# A minibinder for 7,8-dihydroneopterin aldolase

The target was 7,8-dihydroneopterin aldolase from Bacteroidota.

Target sequence: MPHTLTIELRNVRFRAFHGLYPEERQKGNDFVVNMWARYPAPALPVREISDTVDYSALFNIINTIMQEPVDLLETLVQTIGEEAVRQFPQLVEVMVSVEKLNPPIDNFEGSASVSFHAVY

Starting binder: MSRRSRGGGMTLEEELEDLLKQIAKILEVMARLTPKMGPEDREEFTEMMMRRIRWMIKEYLEKVREQ

A model of the two together, with the target as the first chain:
Amino acid sequence: MPHTLTIELRNVRFRAFHGLYPEERQKGNDFVVNMWARYPAPALPVREISDTVDYSALFNIINTIMQEPVDLLETLVQTIGEEAVRQFPQLVEVMVSVEKLNPPIDNFEGSASVSFHAVY
Amino acid sequence: MSRRSRGGGMTLEEELEDLLKQIAKILEVMARLTPKMGPEDREEFTEMMMRRIRWMIKEYLEKVREQ
């Protein structure tokens, strides 16, 4: 498919409790989610929201999954991507990243990030 | 208990219901989008959706065999 539309959510912020360490589960961390999704463009310019992949729906997917604590960032990105494709089977490509800010690692200042990329 | 599981474990009945809902959604999307595509894009998209349905069915049948 030579023509696609890409919908992207940038720098979506969450306070959440994902992680393996008890400190993370108790105090939480700040997370940044980035996502884009590609779908076929119609032959004519889109004029109806029902012909799009709705970014509010993508946010709701992210938000729901980010509310349930899990151990691994890999679980988050794969679950978000899989649910997006389940709700929008027209998606031909997705990218999801989750960044955990300032994880509780001794002498570490920075972030840890995992990305999931799928082509259908 | 058998209707909900931790860690993504669903009963086979729940798996079948989910599969049928997903197939119906794929068919709805194809019906809505393919009339708005050029002929070559329509054919390619239809083939993609059929492969996805086939894979979903195979995955379900594998779970049935694991019973």
């Amino acid at each position: 498919m030579p023509h696609t539309l890409t919908i992207e959510l940038r720098n979506v912020r969450f306070r959440a409790f994902h992680g393996l360490y008890p400190e993370e589960r108790q105090k939480g961390n700040d997370f940044v989610v980035n996502m884009w999704a590609r779908y076929p463009a119609p032959a004519l310019p889109v004029r109806e929201i029902s012909d799009t992949v709705d970014y509010s729906a993508l946010f709701n997917i992210i938000n729901t999954i980010m509310q349930e604590p899990v151990d691994l960032l890999e679980t988050l990105v794969q679950t978000i991507g899989e649910e997006a494709v389940r709700q929008f089977p027209q998606l031909v490509e997705v990218m999801v990243s989750v960044e955990k800010l300032n994880p509780p690692i001794d002498n570490f200042e920075g972030s840890a990030s995992v990305s999931f990329h799928a082509v259908y | 208990m058998s209707r909900r599981s931790r860690g993504g474990g669903m009963t086979l009945e729940e798996e079948l219901e989910d599969l049928l809902k997903q197939i119906a959604k794929i068919l709805e999307v194809m019906a809505r989008l393919t009339p708005k595509m050029g002929p070559e894009d329509r054919e390619e998209f239809t083939e993609m959706m059929m492969r996805r349905i086939r894979w979903m069915i195979k995955e379900y049948l594998e779970k049935v065999r694991e019973q």

Every structure and every verdict on binding here was computed, not measured.

## The two binder helices

Step 1 combined D41A, M48L and W55R in helix 2, ranked higher and became the working design. A41 kept the aspartate's contact with target P2, L48 only grazed target V92 and Y120 where methionine had rested against them, and neither residue at 55 had a steady partner. These contacts did not explain the gain.

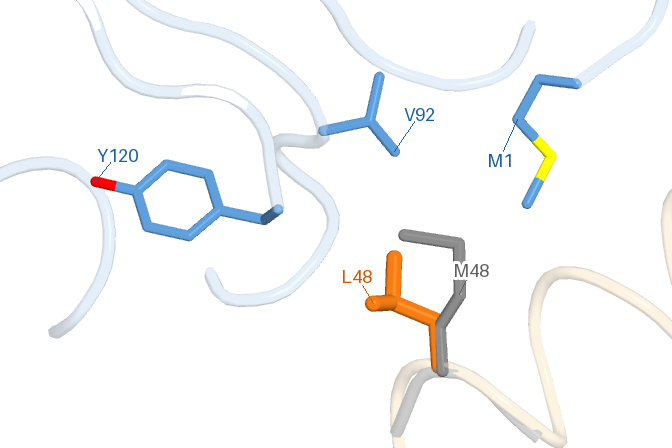
M48L beside target M1, V92 and Y120, with the old side chain gray, the new one orange and target residues blue. The close-ups each come from a single predicted structure, whose polar contacts are dashed; the text goes by what most predictions agree on, which may be fewer bonds.

In step 2, K36I, L48S and R52S ranked far lower and were discarded. K36 had formed a salt bridge with target D51, while R52 had hydrogen-bonded to the backbone of target P89 and L91 and leaned on Y120. The variant could not be placed reliably, so the loss of those side chains was only a plausible cause.

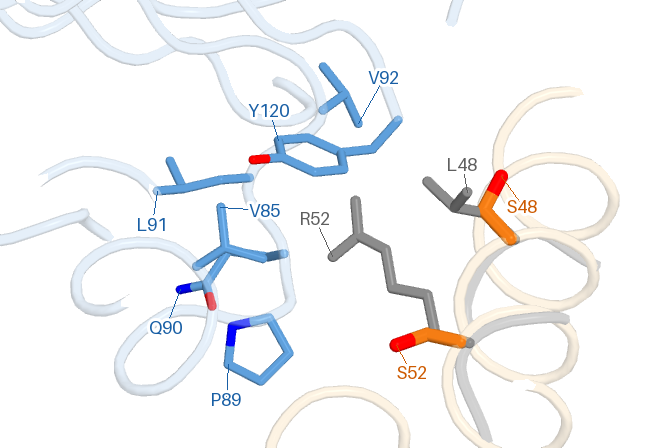
R52S and L48S, laid onto the earlier pose, with target V85, P89, Q90, L91, V92 and Y120.

Step 3, D18K with M49F, was predicted to weaken binding and was dropped. Reversing the charge at 18, in helix 1, removed a salt bridge to target R86. F49 kept methionine's contact with target P89 and added Q90, so the lost charge pair seemed the likelier cause, though neither mutation was tested alone.

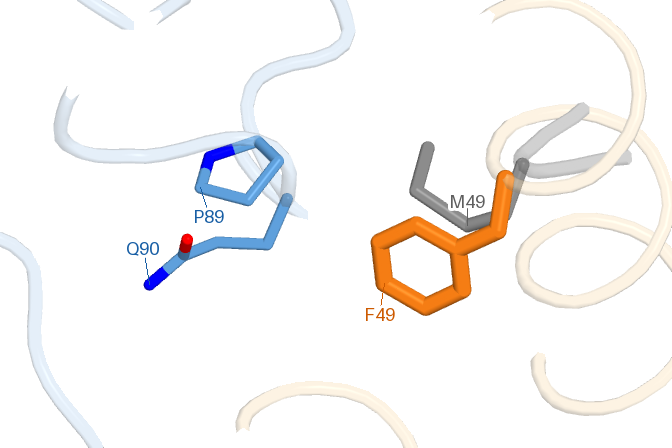
M49F with target P89 and Q90.

D18F and Q22K, in step 4, made the design far less likely to bind, by the model, and were not kept. Both original residues had engaged target R86. No dependable pose emerged, but removing an acid and adding a base beside an arginine was probably unfavorable.

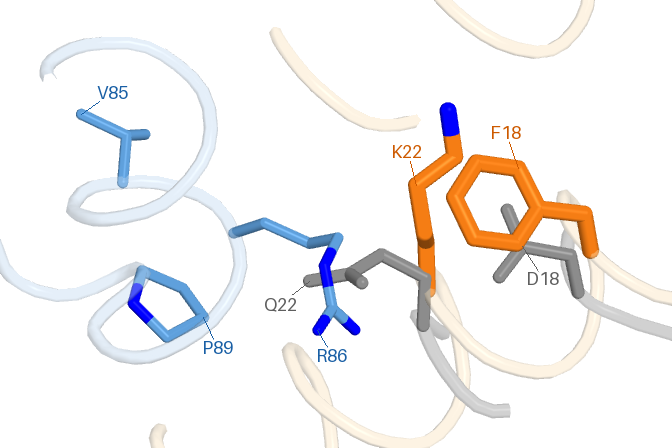
Q22K and D18F near target V85, R86 and P89.

## The binder's N-terminal loop and the target backbone around P89

Step 5 tried R3Q, which ranked about the same and was not adopted. Neither side chain, in the binder's N-terminal loop, made lasting contact with the target.

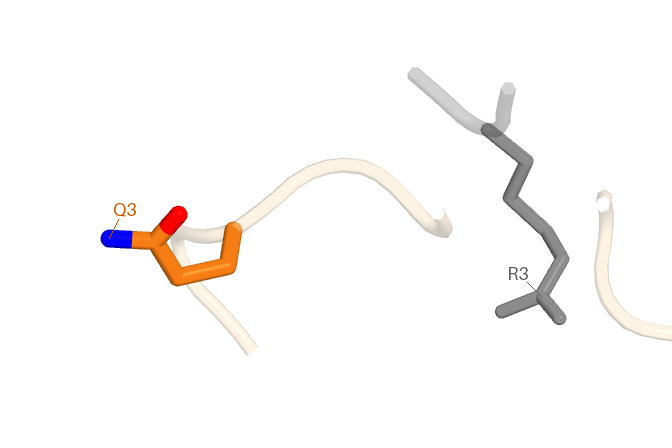
R3Q, with the old binder laid onto the new pose and no target residue near enough to draw.

Step 6 introduced M49K, which was predicted to strengthen binding and joined the working design. Methionine had simply rested against target P89, whereas lysine hydrogen-bonded to the backbone of target P89, L91 and Y120. An ammonium group on a flexible chain can donate to several carbonyl oxygens at once, which probably suited this meeting of a target loop and the C-terminus. Binder K25 also gained hydrogen bonds to the backbone of target R86 and Q87, while binder R52 lost its bond to P89.

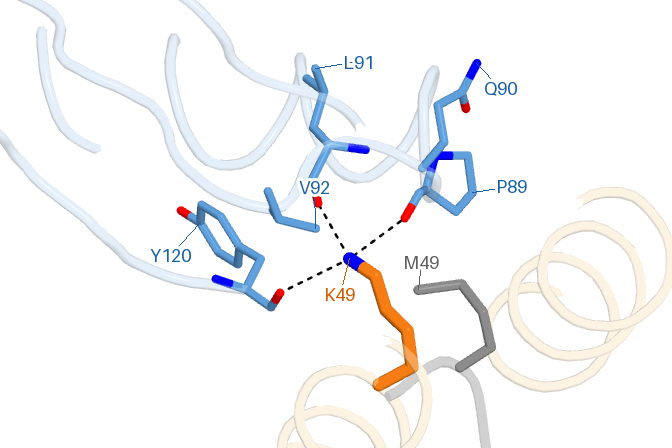
M49K among target P89, Q90, L91, V92 and Y120.

With Q22W and K49L, step 7 ranked far lower and was rejected. W22 lay against target R86 as glutamine had, but L49 traded lysine's hydrogen bonds for nonpolar contact with target P89. This largely undid the contact changes of step 6, pointing to position 49, although the tryptophan may have contributed.

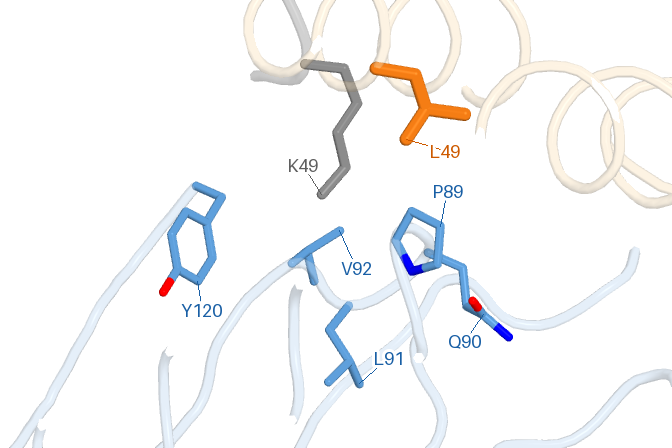
K49L among target P89, Q90, L91, V92 and Y120.

R6F, in step 8, left the ranking essentially unchanged and was set aside. The arginine, in the binder's N-terminal loop, had no regular partner, and phenylalanine only brushed target E68.

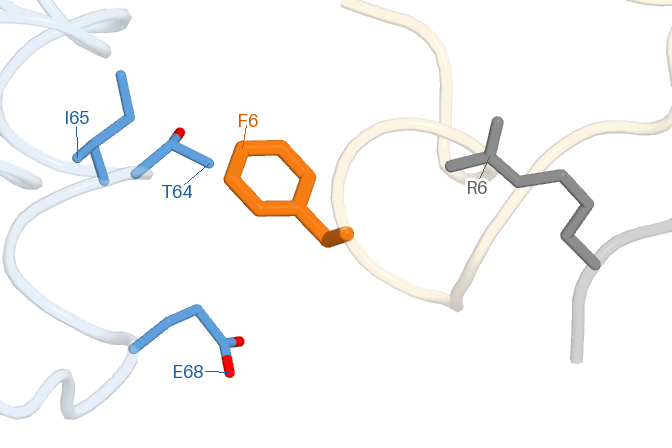
R6F near target T64, I65 and E68, with the old binder laid onto the new pose.

## Helix 1 and the middle of helix 2

Step 9 paired K25H with F45N and ranked lower, so the working design stood. H25 kept target Q87 and P89 but lost the backbone bond to R86. F45 had spread across target M1, P40, Q90 and V92, whereas asparagine hardly reached P40. A small polar residue probably covered this largely nonpolar patch poorly, though either mutation could have mattered.

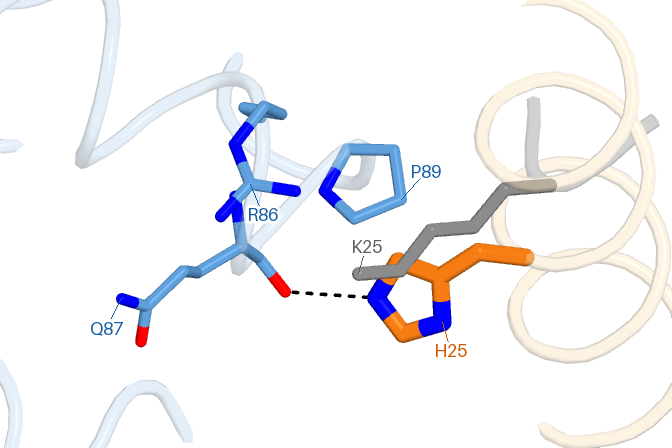
K25H with target R86, Q87 and P89.

In step 10, E15G made no appreciable difference to predicted binding and was not retained. This helix 1 position had no steady target contact before or after.

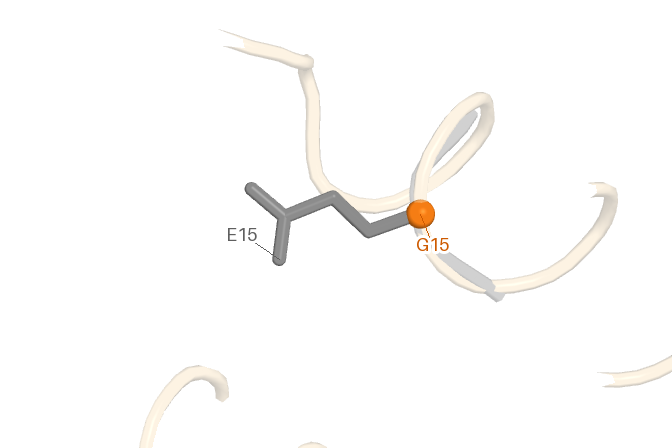
E15G, with no target residue near enough to draw.

Step 11, K25R with K49Y, was predicted to weaken binding greatly and was discarded. R25 preserved the backbone bonds to target R86 and Q87 but no longer lay against P89. Y49 bonded to the backbone of target Q90 in place of lysine's wider network. A hydroxyl on a bulky ring was probably a poor substitute for the ammonium group, though its effect was not isolated.

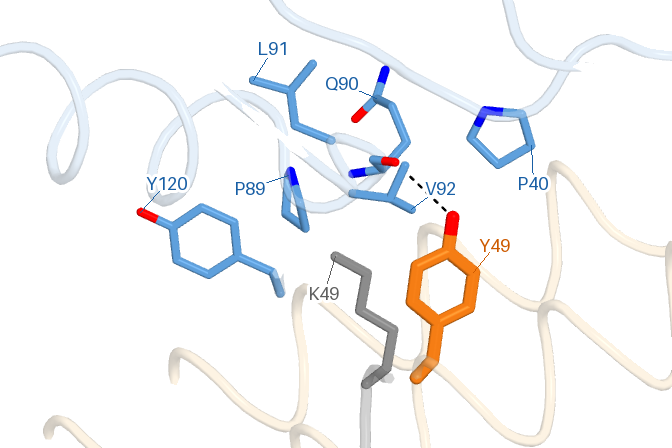
K49Y with target P40, P89, Q90, L91, V92 and Y120.

Q22N and F45M followed in step 12, ranked far lower and were dropped. N22 added a hydrogen bond to target R86, while binder K25 lost its own to that residue's backbone. M45 kept target P40 and Q90 but gave up M1 and V92. Reduced coverage may have hurt, but the contacts did not explain so large a fall.

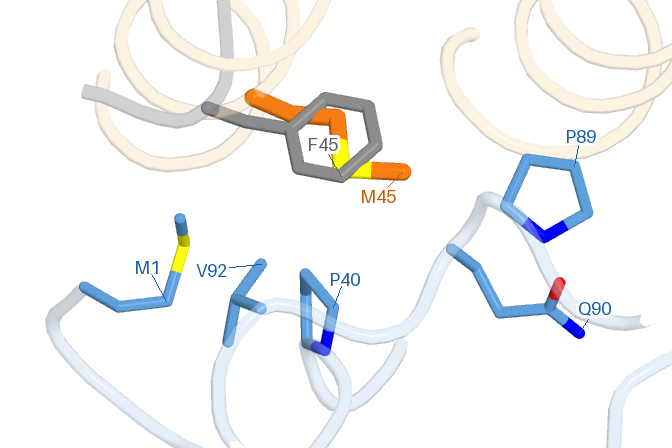
F45M with target M1, P40, P89, Q90 and V92.

Step 13 tested I26V, which ranked about level and left the working design as it was. Isoleucine had rested on target P89 and the shorter valine only skimmed it, suggesting that this contact contributed little.

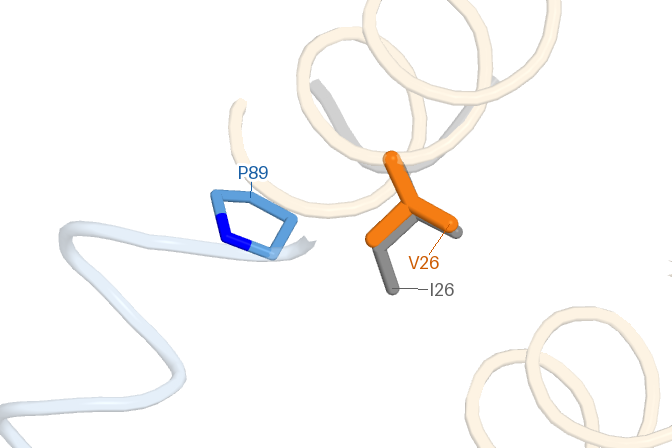
I26V beside target P89.

## The target's N-terminus and the interface edges

In step 14, I26V with A41D made the design more likely to bind, by the model, and both were carried forward. V26 again only skimmed target P89. The restored aspartate kept alanine's contact with target P2 and hydrogen-bonded to both the backbone and side chain of target H3, which it had not done in the starting design. Since I26V alone had been neutral, the gain probably came from D41, whose carboxylate can accept hydrogen bonds that a methyl group cannot.

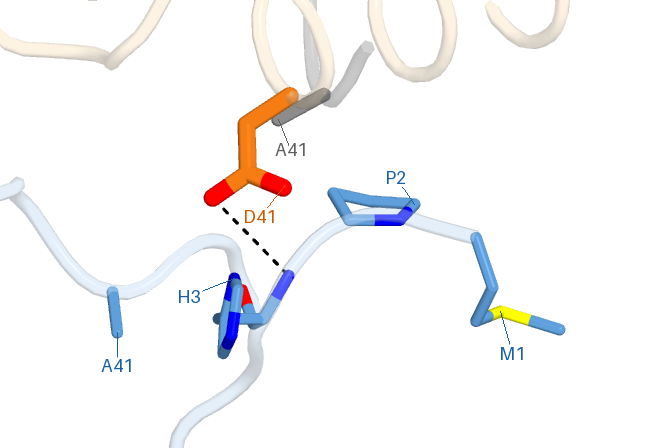
A41D with target M1, P2, H3 and A41.

Step 15 brought F45V and R55E, which ranked lower and were not kept. Valine touched target P2 and P40 but lost Q90 and V92, again suggesting that the patch favored a broad ring. E55 lost arginine's faint contact with target V119, and that charge reversal could also have contributed.

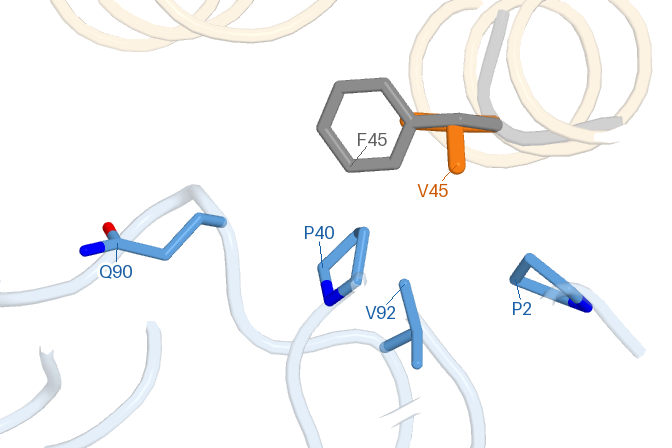
F45V with target P2, P40, Q90 and V92.

V26L and E44Y, in step 16, were predicted to weaken binding and were rejected. Leucine restored fuller contact with target P89. Y44 stayed against target M1 but lost glutamate's hydrogen bond to its backbone. An acid may have suited the target's amino terminus better, though the two mutations were not separated.

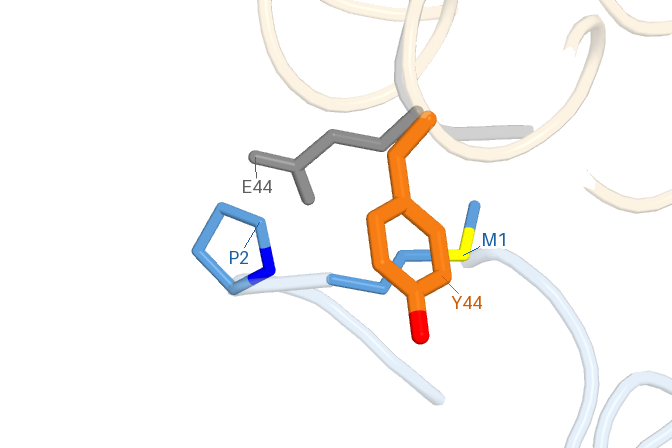
E44Y beside target M1 and P2.

Step 17 repeated R3Q on the updated working design, ranked about the same and was left out. Neither arginine nor glutamine held a target contact.

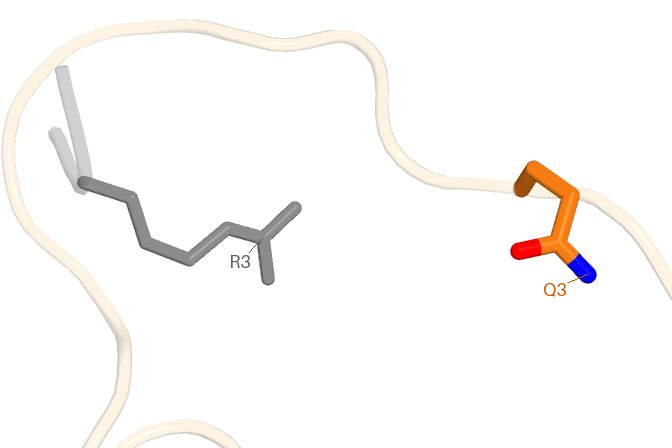
R3Q, with the old binder laid onto the new pose and no target residue within drawing range.

## The whole interface

The best design came from step 14 and differed from the start by I26V, M48L, M49K and W55R. It ranked far higher than the starting binder, and its interface was predicted with confidence.

Final binder: MSRRSRGGGMTLEEELEDLLKQIAKVLEVMARLTPKMGPEDREEFTELKMRRIRRMIKEYLEKVREQ

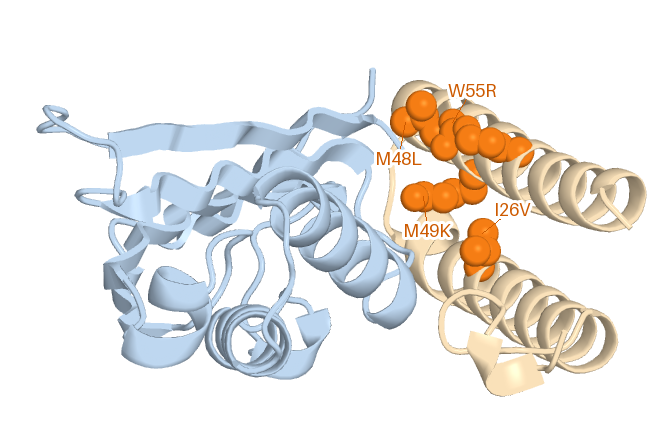
The final complex, with the target pale blue, the binder pale orange and side chains that differ from the start as orange spheres.

The predictions favored a binder that combined hydrogen bonds to the target's backbone with coverage of nearby nonpolar surface. The clearest preference, isolated by a single mutation, was lysine at binder position 49, facing target P89, L91 and Y120. Next came aspartate at 41, against target P2 and H3.

Other preferences rested on combined mutations and were less certain. In helix 2, the predictions favored phenylalanine at 45 over target P40, Q90 and V92, glutamate at 44 by target M1, and arginine at 52 against target V85 and Y120. In helix 1, they favored D18, Q22 and K25 around target R86, with K36 opposite target D51. Binder V29, L33 and M37 supplied nonpolar contacts but were never varied.

The changes to avoid, judging by the lower-ranked designs, were nonpolar or aromatic residues at 49, smaller or nonaromatic residues at 45, and loss of the acids at 18 and 44. Predicted binding was largely indifferent to the mutations tried at binder positions 3, 6 and 15, and to shortening isoleucine to valine at 26.